# Designing a minibinder against a VapC family toxin

The surface covered by the binder combined a largely hydrophobic helical patch, edged with charged residues, and neighbouring strands and loops. It belonged to a type II toxin-antitoxin system VapC family toxin from Oscillatoriophycideae.

Target sequence: MFTLTCHQWVAPAFAWAEVGSVLRKKVRLGAITTSQAIGFYDDFCQMPVDYLDSNAIRAKTWEIAQQFSLATLYDAAFLAVAELESAEFWTADQSLLNTLTPCPTYVRKLEA

Starting binder, 86 residues: MPASVRAVRPDGIEPLSVREDDDGDIVFAFRSGGRRREIRLSADADDLAAIELVYFYAMMFVLLLDSVAVSVLERLRRLWERARRR

The two are predicted to dock like this:
């Protein structure tokens, strides 16, 4: 018997702002309306995501950015949370995947 | 291509798709334990945990891939709002 429960999603503490920014971009490009974006954003903000920030996350973020020569810390923060929380990091960004060499075992590619 | 949002999850569900089938049900397909499985939501669905899971994955597909119709996401939003008011 398979019982599905809502699994705990984890993310860096700034992730809600990143989601909001993606939704605003979709409005600018005409893919969704402003009213739709507001609704989706509010719903995402109410979903059970554990937003994390700690000295350990901040330190690991810098280490990962140096390890893979990332220009900014945003992707590295997601990777740091995944590593420290023993979670999987899912991305569709092939450019990021190519940069992560050797690819960490917790990184997964989201297939279209 | 912006990949500014990444899903971070602590478990082995491999999401495959969220779509509306010919009967009007919303179907979340995923792989678990190497096997393809589905969660199916009818218009009357009221299982909050199942609705939240499917809605969150549908949002992930929209944010990362543009691979789910906005109409499906709106239906999930309405189901979610209804279910959590009970």
């Amino acid at each position: 018997m398979f019982t599905l429960t809502c699994h705990q999603w984890v993310a860096p503490a700034f992730a809600w702002a990143e989601v909001g920014s993606v939704l605003r971009k979709k409005v600018r490009l005409g893919a969704i309306t402003t009213s739709q974006a507001i609704g989706f954003y509010d719903d995402f903000c109410q979903m059970p995501v554990d937003y994390l920030d700690s000295n350990a996350i901040r330190a690991k973020t810098w280490e990962i950015a140096q390890q893979f020569s990332l220009a900014t810390l945003y992707d590295a923060a997601f990777l740091a949370v995944a590593e420290l929380e023993s979670a999987e990091f899912w991305t569709a960004d092939q450019s990021l995947l190519n940069t992560l060499t050797p690819c960490p075992t917790y990184v997964r590619k989201l297939e279209a | 291509m912006p990949a500014s949002v990444r899903a971070v999850r602590p478990d082995g569900i491999e999401p495959l798709s969220v779509r509306e089938d010919d009967d009007g049900d919303i179907v979340f397909a995923f792989r678990s334990g190497g096997r393809r499985r589905e969660i199916r939501l009818s218009a009357d669905a009221d299982d909050l945990a199942a609705i939240e899971l499917v809605y969150f994955y549908a949002m992930m597909f929209v944010l990362l891939l543009d691979s789910v119709a906005v109409s499906v996401l709106e239906r999930l939003r309405r189901l979610w709002e209804r279910a959590r008011r009970r």

The binder's first helix lay against target Trp9, Val19, Val22, Phe44, Met47 and Leu110, and its second covered target Phe40 and Asp43. All structures were computed, and every binding outcome was a prediction from a modelled interface, not a measurement.

Each design mutated the reference, the best binder so far, and was compared with it.

## 1. Pro10Tyr and Arg37Lys

Pro10Tyr, in a loop, and Arg37Lys, in the fourth strand, were together predicted to be harmless, and the reference stayed. Proline had only grazed the target, whereas tyrosine made a backbone hydrogen bond with target Gln8 and touched Val10 and Ala87. Binder position 37 had no stable contact either way. The added contacts brought no evident benefit.

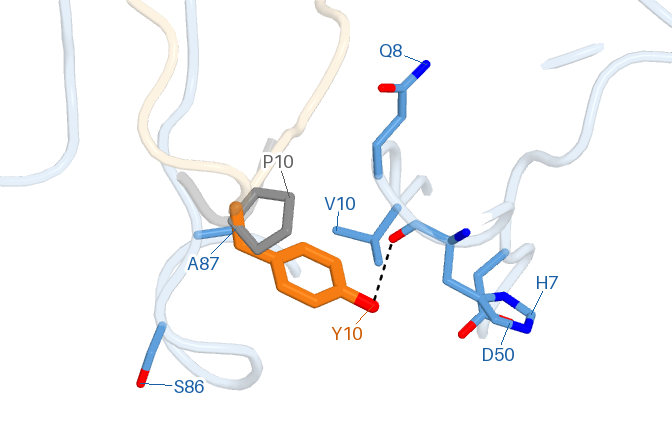
Pro10Tyr near target Gln8, Val10 and Ala87, with the old side chain gray, the new one orange and target residues blue. The close-ups each come from a single predicted structure, whose polar contacts are dashed; the text follows the consensus of the predictions, so the two can differ.

## 2. Glu52Val and Asp66Tyr

With Glu52Val in the first helix and Asp66Tyr in the following loop, the design severely underperformed in silico and was dropped. Binder Glu52 had been peripheral, while Asp66 had formed a salt bridge with target Lys26. Tyrosine cannot supply that charge, a plausible cost, but the variant could not be placed reliably and neither mutation was isolated.

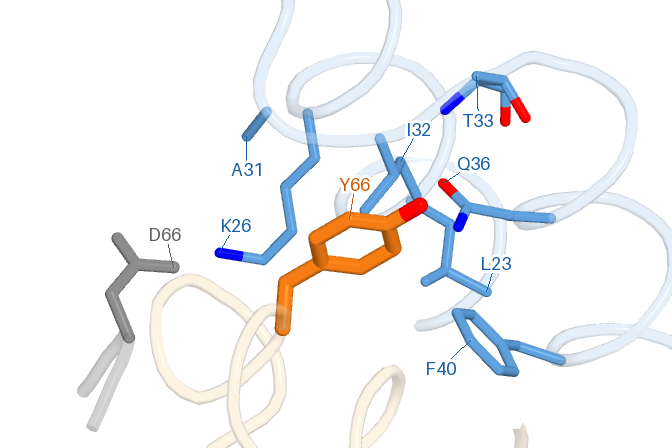
Asp66Tyr, laid onto the earlier pose, near target Lys26, Ala31 and Ile32.

## 3. Met1His and Arg84Gln

Met1His at the N-terminus and Arg84Gln in the second helix were predicted to be tolerated, leaving the reference unchanged. Neither residue at binder position 1 engaged the target steadily. Glutamine gave up arginine's hydrogen bond to target Gln46, suggesting that this bond was dispensable.

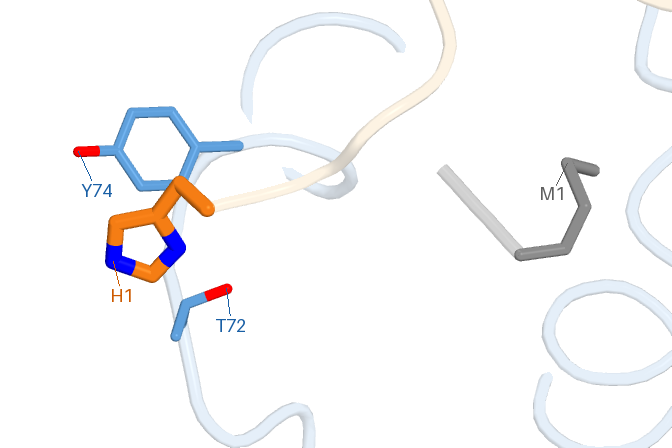
Met1His near target Thr72 and Tyr74, with the old binder laid onto the new pose.

## 4. Ala49Leu and Leu73Phe

Ala49Leu and Leu73Phe, in the first and second helices respectively, came out far behind in the prediction and were discarded. Binder position 49 remained marginal, and Phe73 met target Phe40 as leucine had. Elsewhere, contacts with target Val22 and Lys26 were lost. Extra bulk may have shifted the helices, though either mutation could have been responsible.

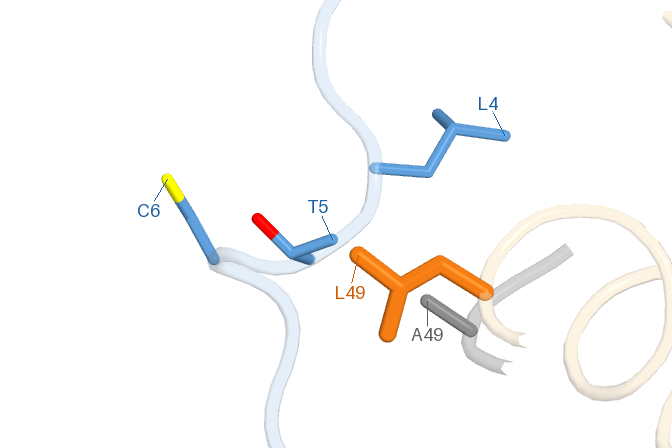
Ala49Leu beside target Leu4, Thr5 and Cys6.

## 5. Arg9Gln and Glu52Thr

Combining Arg9Gln in the first strand with Glu52Thr in the first helix gave a design that greatly outperformed the reference in silico and replaced it. Binder position 9 went from faint contact to nothing stable. Thr52 settled against target Trp9 and Pro48, where glutamate had only skimmed the surface. A compact, uncharged residue plausibly suited these nonpolar rings, but the credit belonged to the pair.

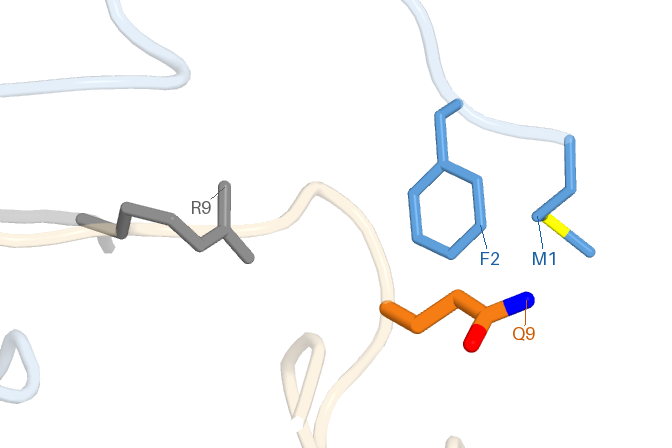
Arg9Gln near target Met1 and Phe2, with the old binder laid onto the new pose.

## 6. Phe56Asn

Phe56Asn, in the first helix, was predicted to be highly damaging and was not kept. Phenylalanine had nestled among target Trp9, Phe44 and Met47; asparagine reached only Met47. Binder Met60 and Leu63 picked up the abandoned residues without rescuing the design. This hydrophobic site apparently needed more than a small polar amide.

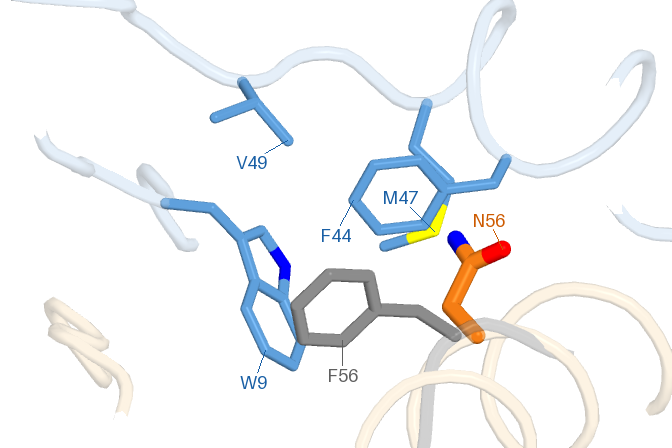
Phe56Asn among target Trp9, Phe44, Met47 and Val49.

## 7. Leu63Tyr and Arg84Leu

The design carrying Leu63Tyr in the first helix and Arg84Leu in the second fell far behind in the prediction and was set aside. Binder Leu63 had fitted against target Val19, Val22 and Leu23. Tyrosine lost Leu23 and hydrogen-bonded to Glu18, while binder Leu84 lost hold of target Gln46. Since removing that arginine had been tolerated in design 3, a poor fit of tyrosine in an aliphatic patch was the likelier cause.

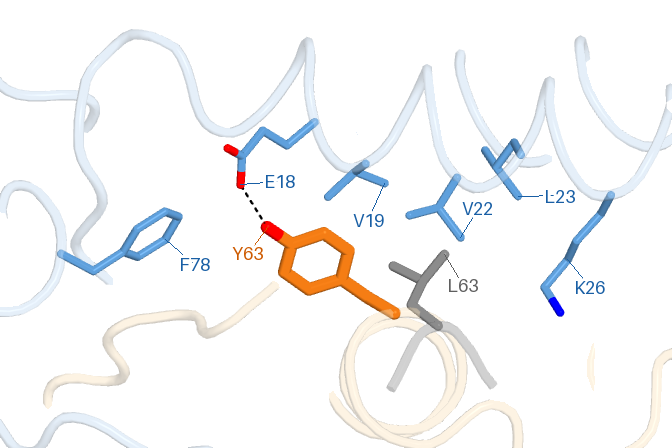
Leu63Tyr beside target Glu18, Val19, Val22 and Leu23.

## 8. Arg77Phe

Arg77Phe, in the second helix, was predicted to be harmless but no improvement, so the reference held. Arginine had rested on target Gly39 and Phe40 and formed a salt bridge with Asp43. Phenylalanine lay against Asp43, Gln46 and Met47 instead, perhaps trading charge pairing for comparably useful packing.

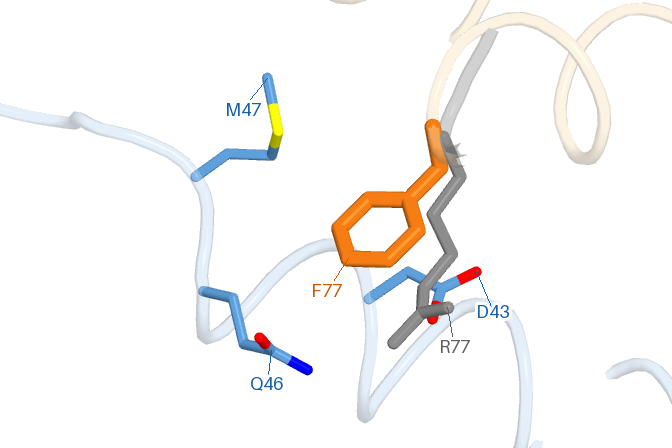
Arg77Phe near target Asp43, Gln46 and Met47, with the old binder laid onto the new pose.

## 9. Ala7Phe

Ala7Phe, in the first strand, came out ahead in the prediction and became part of the reference. Alanine had made no lasting contact, whereas the ring reached target Glu88. Binder Met1 also met target Glu18, although contacts with target Phe2 were lost. The larger side chain probably helped seat this strand on the target.

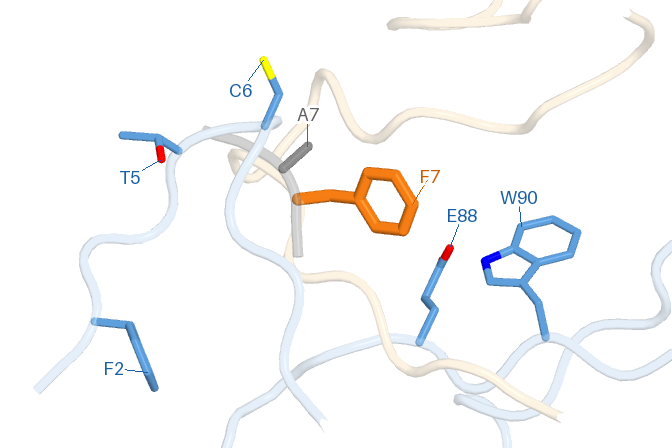
Ala7Phe near target Phe2, Glu88 and Trp90.

## 10. Thr52Tyr

Changing the first helix by Thr52Tyr was predicted to be very harmful, and threonine stayed. Tyrosine kept the contact with target Trp9 and also touched Pro48, but binder Leu63 lost target Val19. The local contacts did not explain the penalty; perhaps the bulky ring disturbed how the helix sat.

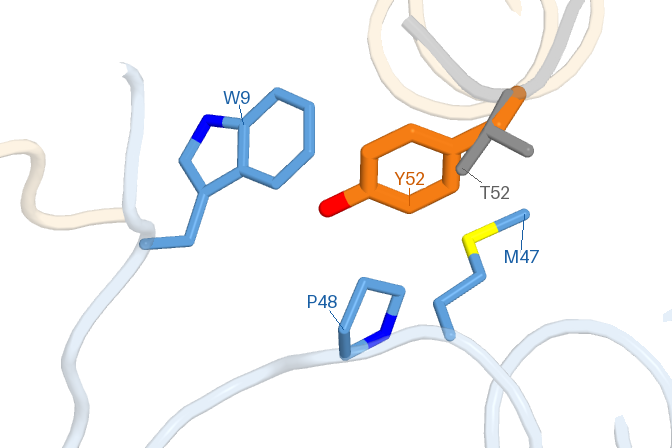
Thr52Tyr beside target Trp9, Met47 and Pro48.

## 11. Tyr57Ile and Leu64Val

Tyr57Ile and Leu64Val, both in the first helix, underperformed in silico and were not retained. Isoleucine lost tyrosine's hydrogen bond and packing with target Trp9. Valine lost leucine's contact with target Leu110 and merely brushed Ala92. Both replacements seemed too short to reach their partners, although their costs could not be separated.

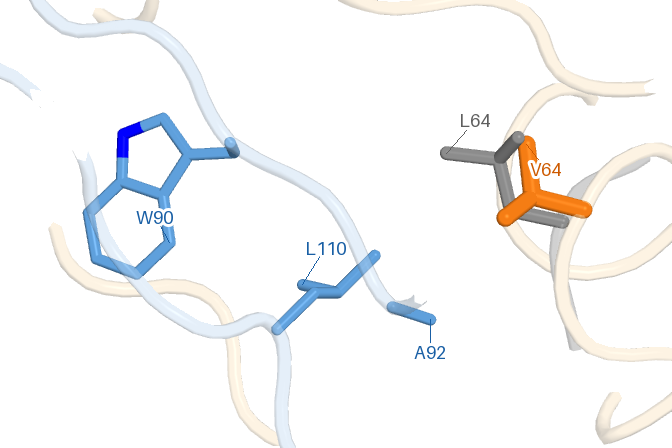
Leu64Val near target Trp90, Ala92 and Leu110.

## 12. Arg6Asn and Leu73Phe

Pairing Arg6Asn in the N-terminal loop with Leu73Phe in the second helix was predicted to be damaging, so the reference stood. Arginine had made a backbone hydrogen bond with target Gln8 and a salt bridge with Glu85. Asparagine sat elsewhere, hydrogen-bonding to target Asp75 and Thr91. Binder Phe73 still met target Phe40. Both designs containing Phe73 had fallen behind, casting suspicion on it without isolating it.

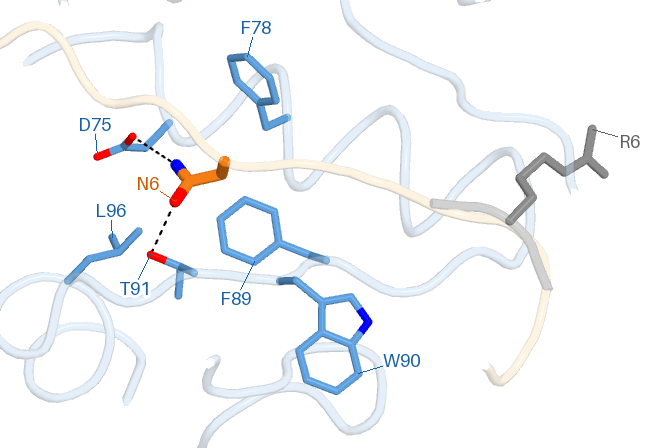
Arg6Asn near target Asp75, Phe89 and Thr91, with the old binder laid onto the new pose.

## 13. Val62Tyr and Glu81Arg

Val62Tyr in the first helix and Glu81Arg in the second were jointly predicted to be advantageous, giving a new reference. Tyrosine stayed against target Lys26, though without valine's backbone hydrogen bond. Binder Glu81 had placed a negative charge near target Asp43, and arginine turned that repulsion into a salt bridge. This was an appealing explanation, but the mutations were not separated, and binder Phe7 also gained a backbone hydrogen bond with target Trp90.

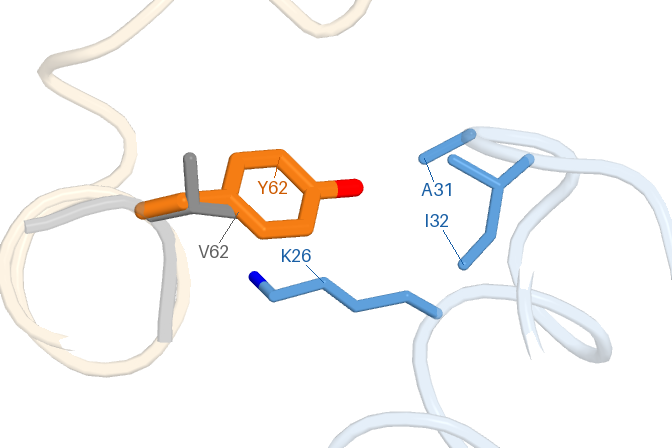
Val62Tyr beside target Lys26, Ala31 and Ile32.

## 14. Val8Thr and Gln9Ile

In the first strand, Val8Thr and Gln9Ile came out level in the prediction and were not adopted. Threonine exchanged valine's contacts with target Val10, Phe78 and Phe89 for Ala87 and Glu88, while isoleucine lost glutamine's hydrogen bond to target His7. Backbone hydrogen bonds with target Val10 and Glu88 survived, suggesting that strand pairing mattered more than these side chains.

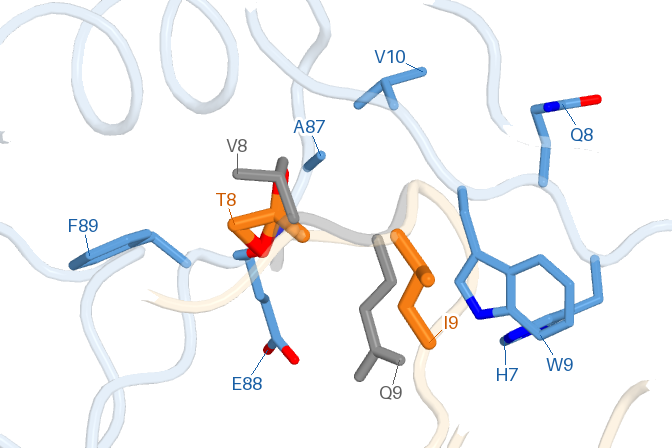
Val8Thr and Gln9Ile near target His7, Val10, Glu88 and Phe89.

## 15. Ser32Glu

Ser32Glu, in the third strand, was predicted to be tolerated, and the reference remained. Serine had no steady partner, while glutamate reached target Phe2. A charged side chain against a nonpolar ring probably offered little.

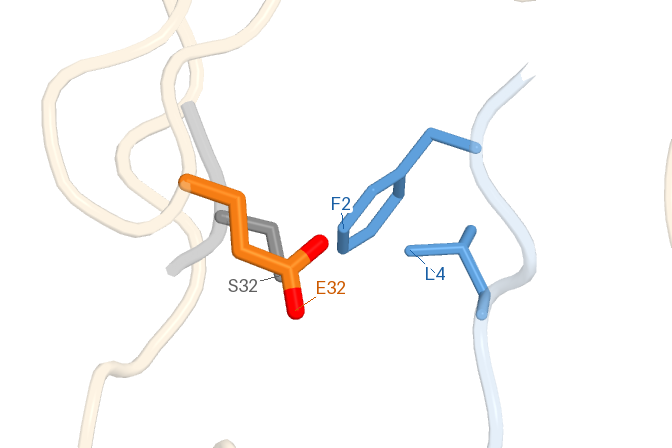
Ser32Glu near target Phe2 and Leu4.

## 16. Asp11Pro and Leu64Met

The loop mutation Asp11Pro, together with Leu64Met in the first helix, outperformed the reference in silico and was carried forward. Aspartate had just brushed target Glu88; proline rested against it without a like charge. Methionine kept leucine's contact with target Leu110 and added Thr91 and Ala92. Its flexible reach fitted the pattern suggested by the shorter valine in design 11, though neither position 64 mutation was tested alone.

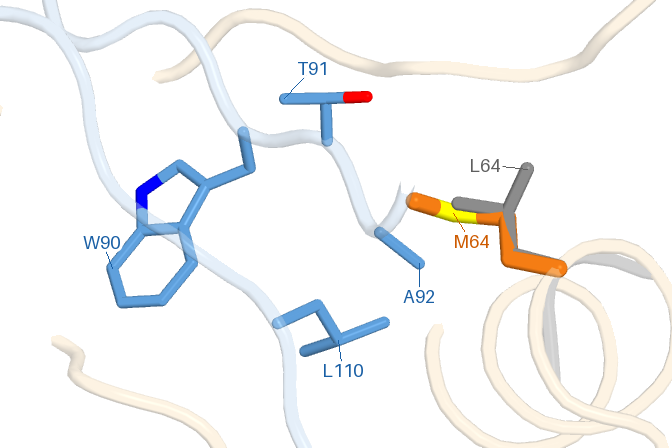
Leu64Met among target Trp90, Thr91, Ala92 and Leu110.

## 17. Tyr57Ala

Tyr57Ala, in the first helix, was predicted to be harmful and was rejected. Tyrosine had hydrogen-bonded to target His7 and leaned on Trp9, whereas alanine held neither. As with isoleucine earlier, the position lost touch with the target, suggesting a need for a long aromatic side chain with a polar tip.

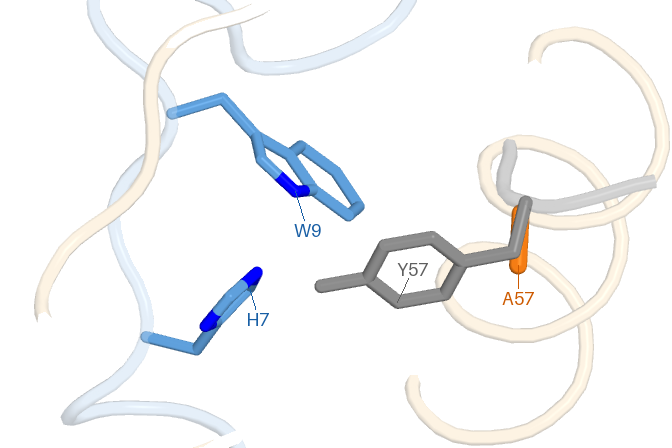
Tyr57Ala near target His7 and Trp9.

## The best design

Design 16 was the best overall, carrying Ala7Phe, Arg9Gln, Asp11Pro, Glu52Thr, Val62Tyr, Leu64Met and Glu81Arg. It came out far ahead of the starting binder in the prediction, with a confidently modelled interface.

Final sequence: MPASVRFVQPPGIEPLSVREDDDGDIVFAFRSGGRRREIRLSADADDLAAITLVYFYAMMFYLMLDSVAVSVLERLRRLWRRARRR

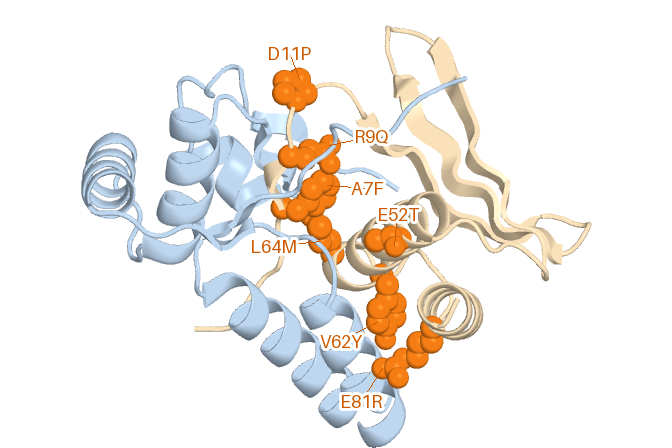
The final complex, with the target pale blue, the binder pale orange and side chains that differ from the start as orange spheres.

## What the predictions favored

The predictions favored a closely fitted, mostly hydrophobic first helix. Single mutations supported binder Phe56 against target Trp9, Phe44 and Met47, Tyr57 beside target His7 and Trp9, and threonine over tyrosine at position 52. Paired mutations pointed less firmly to aliphatic Leu63 against target Val19, Val22 and Leu23, and a long nonpolar residue at 64 near target Ala92 and Leu110.

In the first strand, the predictions favored phenylalanine over alanine at binder position 7, which ended against target Trp90 and Leu110. Binder positions 8 and 9 tolerated new side chains while their backbone pairing held.

Around the edge, the favored designs had complementary charges, with binder Asp66 facing target Lys26 and Arg81 facing target Asp43, although neither was tested alone. The arginines at binder positions 77 and 84 appeared replaceable.

The predictions argued against shrinking binder positions 56 and 57 or placing a bulky ring at 52. More tentatively, they discouraged aromatic residues at 63, 66 and 73, shortening 64, and acidic side chains beside the target's own acidic residues.